Side-chain requirements of a nanobody against a Myb-like DNA-binding domain-containing protein

A surface that mixes carboxylates with hydrocarbon poses a chemical dilemma, because covering its nonpolar groups tends to strip water from the charges beside them. The target, a Myb-like DNA-binding domain-containing protein, presented such a site, with aspartate and glutamate lying among leucine, isoleucine and tyrosine on a largely helical surface. The binder was a nanobody (VHH) of 116 residues.

Target sequence: MTKELLEQYPDICAELRGLEAEAATVYSDIVTGSRTEFPYTMRTVQICGTAPVSPETAAYMELLRQQKAEIEDFADSLTSPRKRRLVRCVMQHGRRWNVIRRLMGGDKSPDAVRMEFERIFKNF

Starting nanobody: QLQLVESGGGLVQAGGSLRLSCTASGSIYPNGWFRQGPGKEREFVAVIFSLGGRPYYVDSVKGRFTISRDNAKNTLYLQMNSLKSEDTAVYYCAADTPGSVPFGYWGKGTRVTVSS

Folding the sequences together gives this model.
Amino acid sequence: MTKELLEQYPDICAELRGLEAEAATVYSDIVTGSRTEFPYTMRTVQICGTAPVSPETAAYMELLRQQKAEIEDFADSLTSPRKRRLVRCVMQHGRRWNVIRRLMGGDKSPDAVRMEFERIFKNF
Amino acid sequence: QLQLVESGGGLVQAGGSLRLSCTASGSIYPNGWFRQGPGKEREFVAVIFSLGGRPYYVDSVKGRFTISRDNAKNTLYLQMNSLKSEDTAVYYCAADTPGSVPFGYWGKGTRVTVSS
């Protein structure tokens, strides 16, 4: 687990949402064409499951899911409430230190908050 | 014609460097590199995320490979440093198109061989 990977959490989540939405749109369009044949009784929840993607794309999505879970587990493992809150702010906002500083409260500058975050990873 | 053309592959000694290029024609925008080693499935290497434009790498290449894009030339690059024998593969450039499945366009690939 590195600070760089954790800073990428919003990008990883957005990439996954985009990939899943594209897959769902393709699958829904196929079902919509079939809906003229199956009105009102279609099992849309099951149809909106895993859409057909290439093996390469599926493996890429699984890698992203594994990395997302790794970041979430790291955040949950932190025992300090302040460290956990700071890490979760970075997971929400990436490197937007002006935003994170306001969310953490107090009088620390954006740079001071960034340095506090970086110190979490200096215990190696 | 919508095409992706990779170049820059070749034979290199372990520890050496190569720079791969992928130039796209038309309205396709290359955003990722995959590779296929001998007897292996094609695997993810690096991508530029569609939102935010930040690079993302598979763990085995972090710190050694750098993905970048020149939008004026519609060209995607992969700078490969500190090459290892396990990096031997055919490297494929991939692109998205609006309204299609992810990684819907692929180049022919460029071969990279890393000798020890």
């Amino acid at each position: 687990m590195t600070k760089e990977l954790l800073e990428q959490y919003p990008d990883i989540c957005a990439e996954l949402r985009g990939l899943e939405a594209e897959a769902a749109t393709v699958y829904s369009d196929i079902v919509t064409g079939s809906r003229t044949e199956f009105p009102y009784t279609m099992r849309t929840v099951q149809i909106c499951g895993t859409a057909p993607v290439s093996p390469e794309t599926a493996a890429y999505m699984e890698l992203l899911r594994q990395q997302k879970a790794e970041i979430e587990d790291f955040a949950d493992s932190l025992t300090s409430p302040r460290k956990r809150r700071l890490v979760r702010c970075v997971m929400q906002h990436g490197r937007r230190w002006n935003v994170i500083r306001r969310l953490m409260g107090g009088d620390k500058s954006p740079d001071a908050v960034r340095m506090e975050f970086e110190r979490i990873f200096k215990n190696f | 014609q919508l095409q992706l053309v990779e170049s820059g592959g070749g034979l290199v000694q372990a520890g050496g460097s190569l720079r791969l290029s992928c130039t796209a024609s038309g309205s396709i925008y290359p955003n990722g590199w995959f590779r296929q080693g001998p007897g292996k499935e094609r695997e993810f290497v690096a991508v530029i995320f569609s939102l935010g434009g930040r690079p993302y790498y598979v763990d085995s290449v972090k710190g050694r490979f750098t993905i970048s894009r020149d939008n004026a030339k519609n060209t995607l690059y992969l700078q490969m440093n500190s090459l290892k024998s396990e990096d031997t593969a055919v490297y494929y450039c991939a692109a998205d198109t609006p309204g299609s499945v992810p990684f819907g366009y692929w180049g022919k690939g460029t071969r990279v061989t890393v000798s020890s």

All structures and binding changes were computed for each variant, not measured. Numbering is sequential along each chain and follows no antibody scheme. In each round, substitutions were made in the best binder so far, termed the parent sequence, and the variant was compared with that parent.

1. The first round made the substitution Ser50→Trp, at a serine that only grazed target Glu15. This change was predicted to weaken binding greatly, and it was discarded. The variant could not be placed on the target with confidence, so its contacts were unknown. A large indole ring may not have fitted the space occupied by serine.

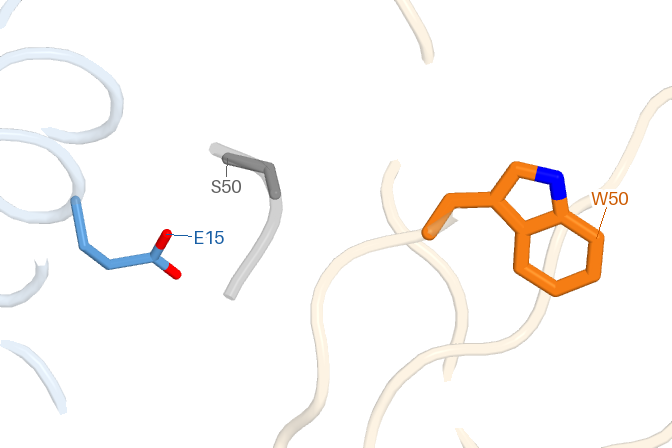
Ser50→Trp laid onto the parent's pose beside target Glu15, with the old side chain in gray, the new one in orange and the target residue in blue. Throughout, dashed lines are the polar contacts of just the one model drawn; the discussion ignores those that don't recur across predictions.

2. Ser50→His replaced the same serine, at the edge of target Glu15, with an imidazole. The resulting sequence was predicted to bind far more loosely and was set aside. Again no reliable pose emerged. Two rings of different size and polarity had fared alike, which suggested that this position had little room.

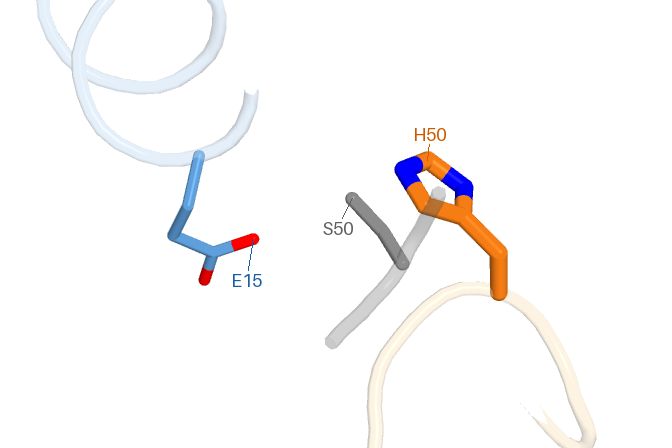
Ser50→His laid onto the parent's pose, with target Glu15.

3. Phe49→Trp enlarged a ring that rested against target Asp11, Ile12, Glu15 and Leu64. The modelled interface was plausibly much less stable, and the parent sequence stood. Although the new complex was too uncertain to interpret, a space suited to a phenyl ring may have been unable to admit the larger indole.

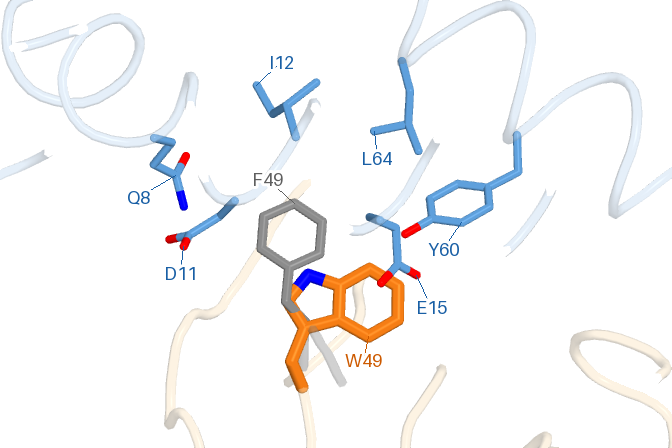
Phe49→Trp superimposed on the parent's pose among target Gln8, Asp11, Ile12, Glu15, Tyr60 and Leu64.

4. Pro102→Glu altered a residue in contact with target Leu19, Glu22 and Thr57. The computed outcome for binding was a steep decline, so proline was kept. No trustworthy arrangement was found. Glutamate probably brought negative charge close to target Glu22 while removing a compact nonpolar ring that stiffened the binder's loop.

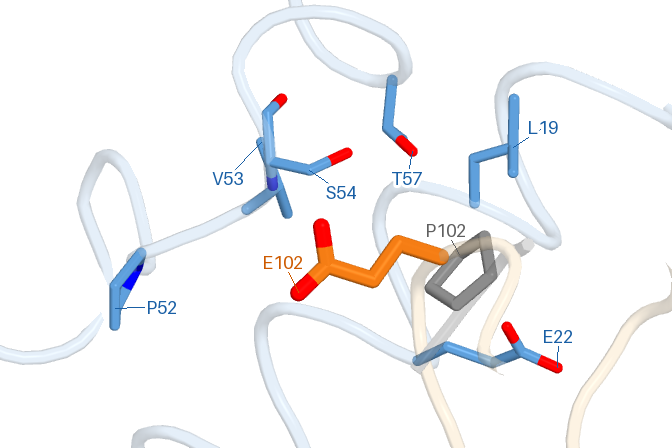
Pro102→Glu laid onto the parent's pose near target Leu19, Glu22, Val53 and Thr57.

5. Phe49→Gly removed the side chain lying against target Asp11, Ile12, Glu15 and Leu64. If tested, this variant would be expected to fall far behind the parent sequence, and it was not retained. Its placement was uncertain. Taken with the tryptophan result, the loss implied that this space needed filling with a group of the appropriate size.

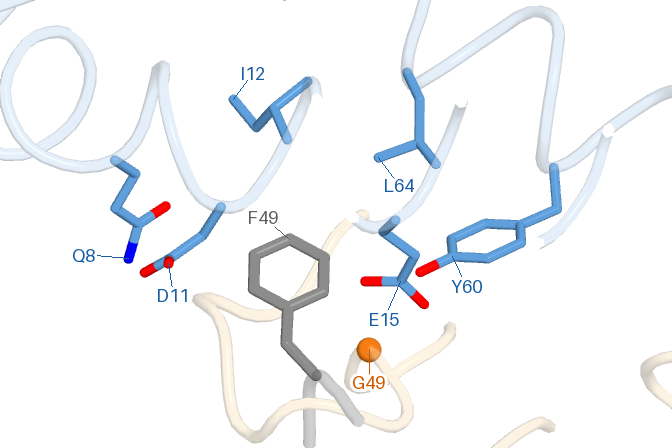
Phe49→Gly with target Gln8, Asp11, Ile12, Glu15, Tyr60 and Leu64.

6. Pro55→Thr exchanged a residue joined to target Gln8 by a backbone hydrogen bond. The substitution sharply weakened predicted binding and was dropped. No dependable pose was obtained. Since threonine can also form backbone hydrogen bonds, that contact alone did not explain the result; proline's restricted geometry may have held the segment in shape.

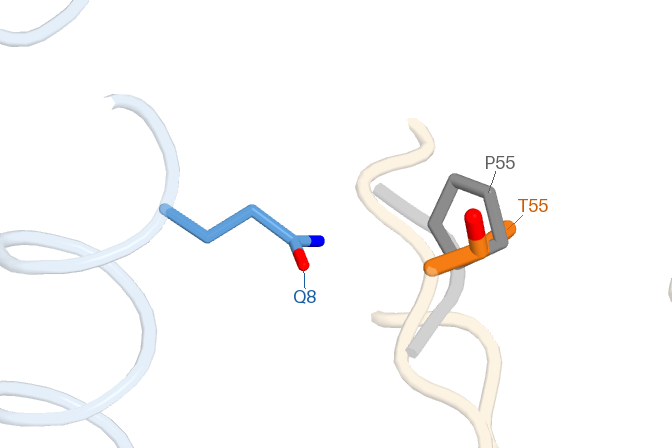
Pro55→Thr superimposed on the parent's pose beside target Gln8.

7. Leu51→Met/Val101→Met changed a leucine that lay against target Ala14 and a valine that brushed target Glu22 and Val26. The sequence containing both was predicted to bind much more loosely, and neither was kept. The complex could not be modelled confidently. Trading branched side chains for flexible ones may have been costly, but the effect could not be assigned to either position.

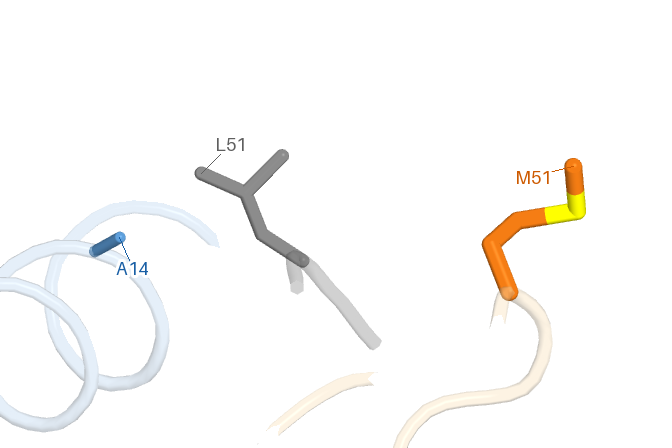
Leu51→Met laid onto the parent's pose, with target Ala14.

8. Arg54→Ser replaced an arginine that formed a salt bridge with target Asp11. The modelled interface was plausibly more stable, and this variant became the parent sequence. Binder Ser54 made a backbone hydrogen bond to target Gln8. The salt bridge was evidently dispensable, perhaps because accommodating and desolvating the broad guanidinium group cost more than the ion pair returned.

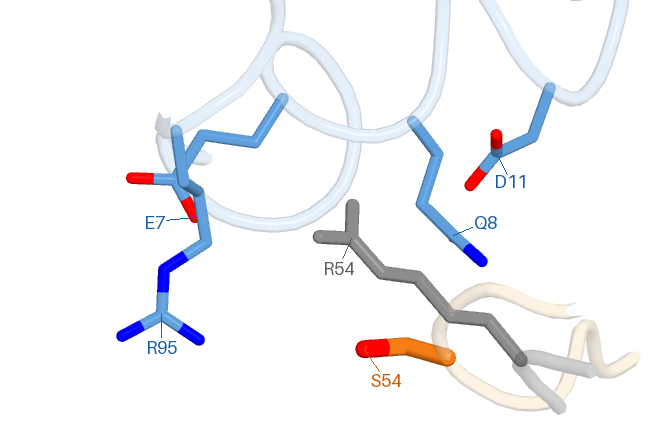
Arg54→Ser with target Glu7, Gln8, Asp11 and Arg95.

9. Leu51→Phe/Gly52→Thr altered neighbours that, in the new parent, only skimmed target Ala14 and Asp11, respectively. The predicted outcome for binding was an improvement, and both substitutions were carried forward. Phe51 lay against target Glu15, Gly18, Leu19 and Glu22 and made a backbone hydrogen bond to Glu15, while Thr52 met target Asp11. Binder Pro102 also gained a backbone hydrogen bond to target Thr57. The larger residues probably filled out a loose part of the interface, although their contributions were not separated.

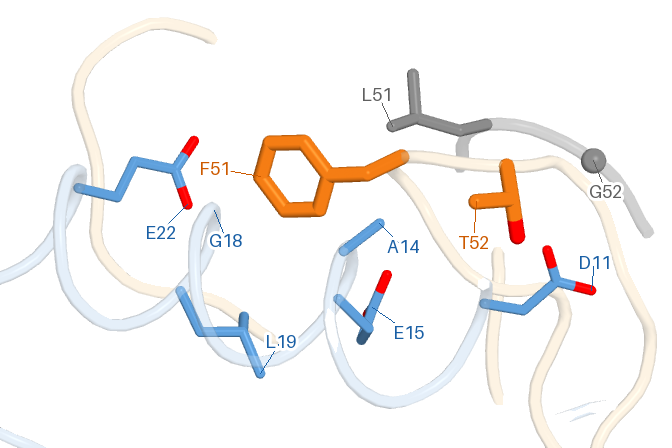
Leu51→Phe/Gly52→Thr with target Asp11, Ala14, Glu15, Gly18, Leu19 and Glu22.

10. Val101→Tyr enlarged a residue in marginal contact with target Val26 and Pro52. In a test, the variant would be expected to come out roughly level with the parent sequence, which was retained. The tyrosine settled against target Pro52. Aromatic rings often pair well with proline, but this contact apparently added little.

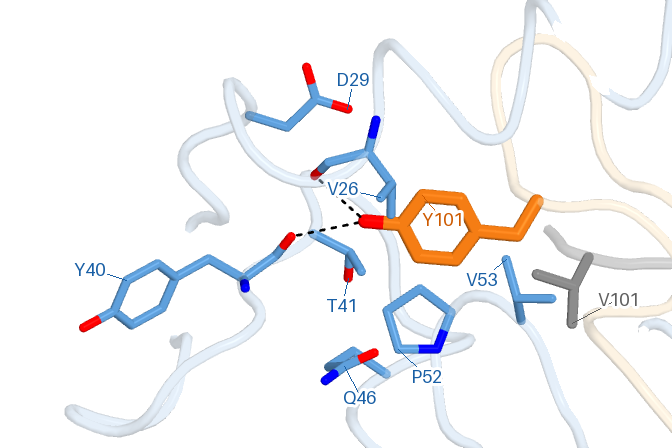
Val101→Tyr near target Val26, Asp29, Tyr40, Pro52 and Val53.

11. Phe103→Glu replaced a ring that leaned on target Thr57 and Tyr60. This substitution was predicted to weaken binding and was rejected. The glutamate instead touched Ser54 of the target, and binder Pro102 lost its contact with target Leu19. A carboxylate was probably a poor replacement for an aromatic surface that also helped to seat the adjacent proline.

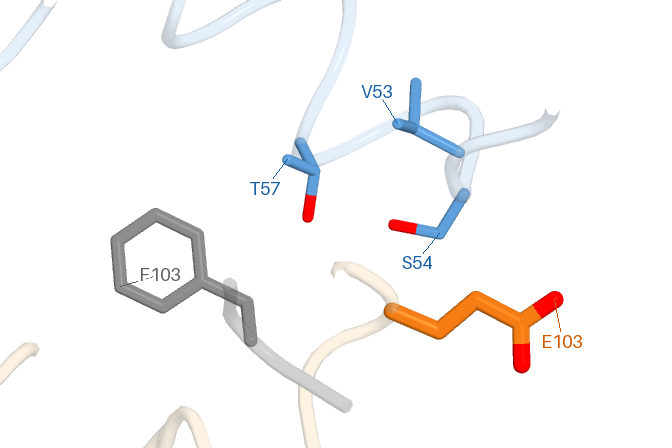
Phe103→Glu near target Val53, Ser54 and Thr57, with the parent laid onto the variant's pose.

12. Phe49→Gly/Pro102→Gly removed two rings. The phenylalanine had contacted target Asp11, Ile12, Glu15 and Leu64, and the proline had met target Leu19 and Thr57, with a backbone hydrogen bond to the latter. The double variant was predicted to bind far more loosely and was discarded. Both glycines made only glancing contacts. Binder Tyr56 lost its hydrogen bond to target Gln67, but reached target Gln8 and Ile12 and hydrogen-bonded to the backbone of Asp11. This apparently could not offset the lost packing. Phe49→Gly alone had been very damaging in an earlier parent, so the share due to Pro102→Gly remained unknown.

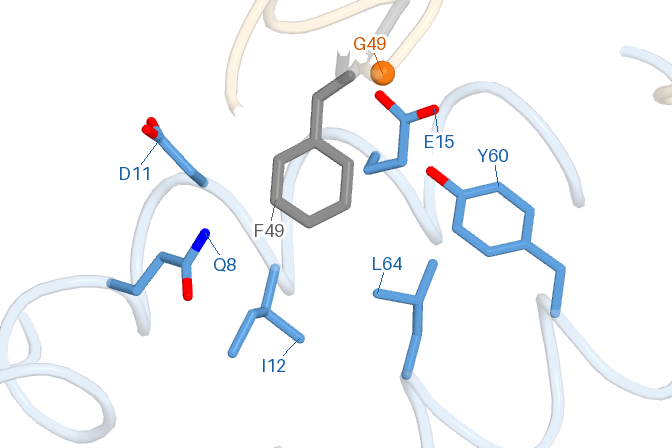
Phe49→Gly among target Gln8, Asp11, Ile12, Glu15, Tyr60 and Leu64.

13. Ser54→Lys placed a positive charge where the binder's serine was by now hydrogen-bonded to target Asp11. The modelled interface was plausibly about as stable as before, and serine stayed. The lysine rested against Asp11, while binder Thr52 gained a hydrogen bond to that aspartate, possibly compensating for the one lost. As with arginine, positive charge here offered no evident advantage over serine.

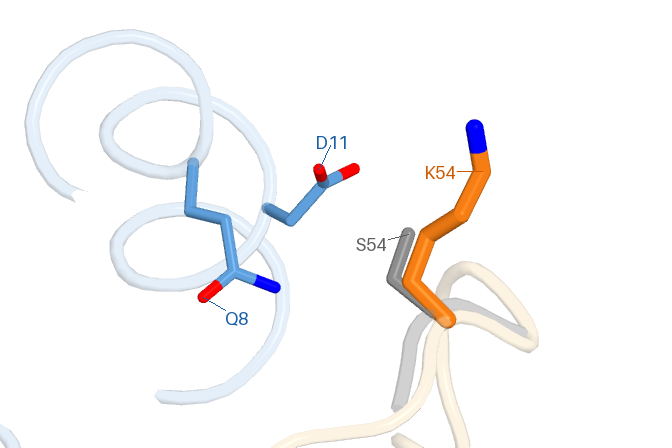
Ser54→Lys with target Gln8 and Asp11.

14. Phe103→Asp put a short acidic side chain in place of the ring adjoining target Thr57 and Tyr60. The computed result was a decline in binding, and the parent sequence was unchanged. The aspartate found no persistent partner, and binder Pro102 lost both its contact with target Leu19 and its backbone hydrogen bond to Thr57. Both acids had thus disturbed the neighbouring proline, supporting the inference that phenylalanine helped anchor this loop.

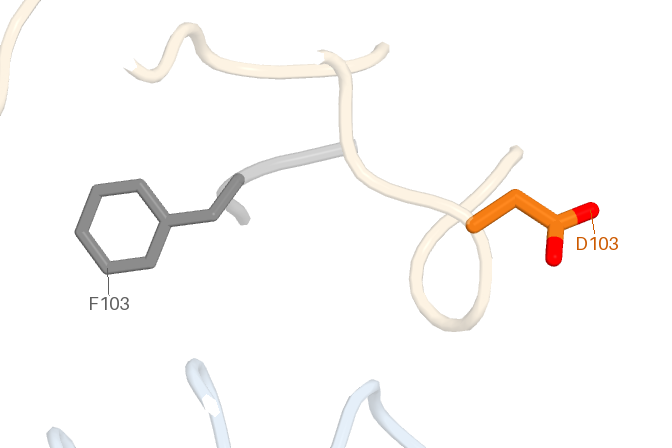
Phe103→Asp with the parent laid onto the variant's pose and no target residue near enough to be drawn.

15. Asp96→Arg reversed the charge of a residue that had no lasting contact with the target. If tested, this variant would be expected to come out ahead, and it became the parent sequence. Arg96 formed salt bridges with target Glu15 and Glu22 and lay against Leu19. These residues fall along one helical face, which probably suited a side chain with a hydrocarbon stem and a cationic tip. Binder Ser50 and Phe51 lost their backbone hydrogen bonds to Glu15, and Phe51 left that glutamate for target Pro10, Asp11 and Ala14.

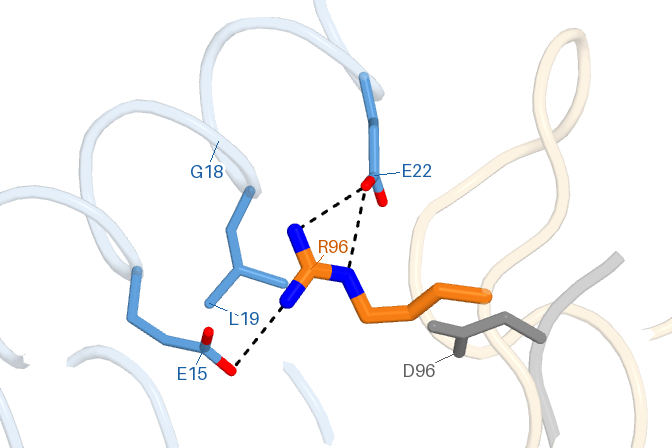
Asp96→Arg with target Glu15, Gly18, Leu19 and Glu22.

16. Phe51→Asp/Thr52→Gly changed the ring covering target Pro10, Asp11 and Ala14, together with a threonine held against Asp11 by backbone and side-chain hydrogen bonds. The pair weakened predicted binding and was not adopted. Asp51 only grazed Ala14, and Gly52 scarcely reached Asp11. Binder Ser54 exchanged its hydrogen bonds to target Gln8 and Asp11 for a backbone bond to Gln8, binder Ser50 regained its backbone bond to target Glu15, and binder Phe103 parted from target Leu19. Lost packing, lost hydrogen bonds and repulsion near Asp11 could each have contributed.

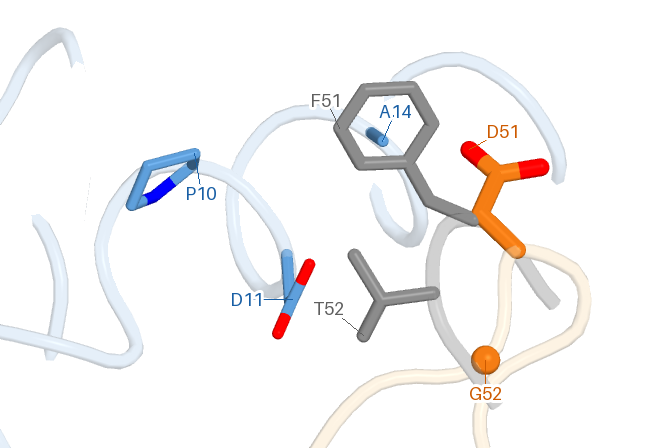
Phe51→Asp/Thr52→Gly with target Pro10, Asp11 and Ala14.

17. Phe49→Arg introduced a cation where the ring touched acidic Asp11 and Glu15 and nonpolar Ile12 and Leu64 of the target. This sequence was predicted to bind much more loosely and was set aside. The pose shifted, with Arg49 hydrogen-bonding to target Gln8 and touching both acids but neither nonpolar residue. Binder Phe44 lost target Leu63, and binder Phe51 moved from target Pro10 and Asp11 to Glu15, to which it and binder Ser50 made backbone hydrogen bonds. Hydrophobic fit therefore seemed to matter more at position 49 than complementary charge.

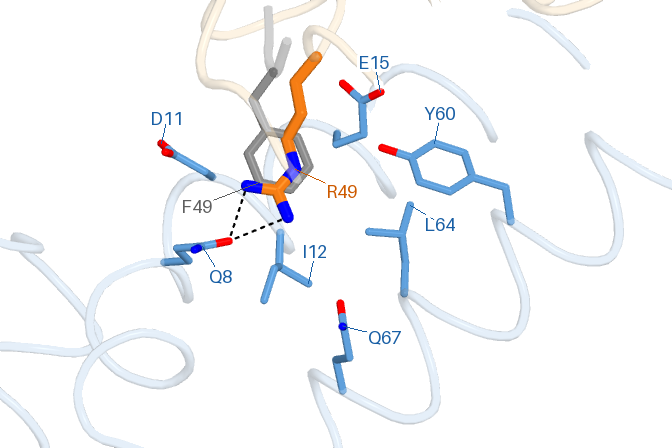
Phe49→Arg with target Gln8, Asp11, Ile12, Glu15, Tyr60, Leu64 and Gln67.

The best design overall came from round 15 and carried Leu51→Phe/Gly52→Thr/Arg54→Ser/Asp96→Arg. Its predicted binding was far better than that of the starting nanobody, although its interface was modelled with only moderate confidence.

Final nanobody: QLQLVESGGGLVQAGGSLRLSCTASGSIYPNGWFRQGPGKEREFVAVIFSFTGSPYYVDSVKGRFTISRDNAKNTLYLQMNSLKSEDTAVYYCAARTPGSVPFGYWGKGTRVTVSS

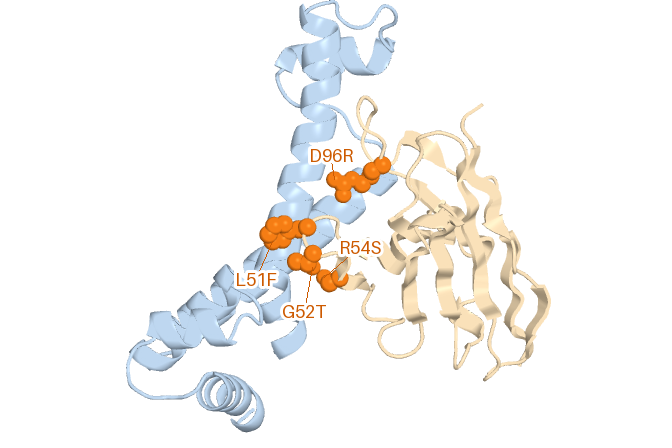
The final complex, with the target in pale blue, the binder in pale orange and side chains that differ from the start as orange spheres.

The predictions favoured a binder that covered the target's nonpolar groups with well-fitted rings: Phe49 against target Ile12 and Leu64, Pro102 against target Leu19 and Thr57, and Phe103 against target Leu19 and Tyr60. Binder Phe44, Val47 and Tyr56 also surrounded Tyr60, and binder Phe34, Arg42 and Trp106 met target Glu56, but these positions were never varied. For the acidic groups, the predictions favoured arginine at binder position 96, spanning target Glu15 and Glu22, and small hydroxyl-bearing residues at positions 52 and 54 beside target Asp11. The threonine at 52 was supported only in combination with phenylalanine at 51.

The binder substitutions to avoid, on this computed evidence, were tryptophan, glycine or arginine at 49, bulky rings in place of Ser50, threonine in place of Pro55, and acids at 102 or 103. Methionines at both 51 and 101 were also disfavoured, as was aspartate at 51 with glycine at 52, while tyrosine at 101 and lysine at 54 brought no clear gain. Despite the acidity of the site, positive charge was favoured only where it reached carboxylates without displacing a hydrophobic contact.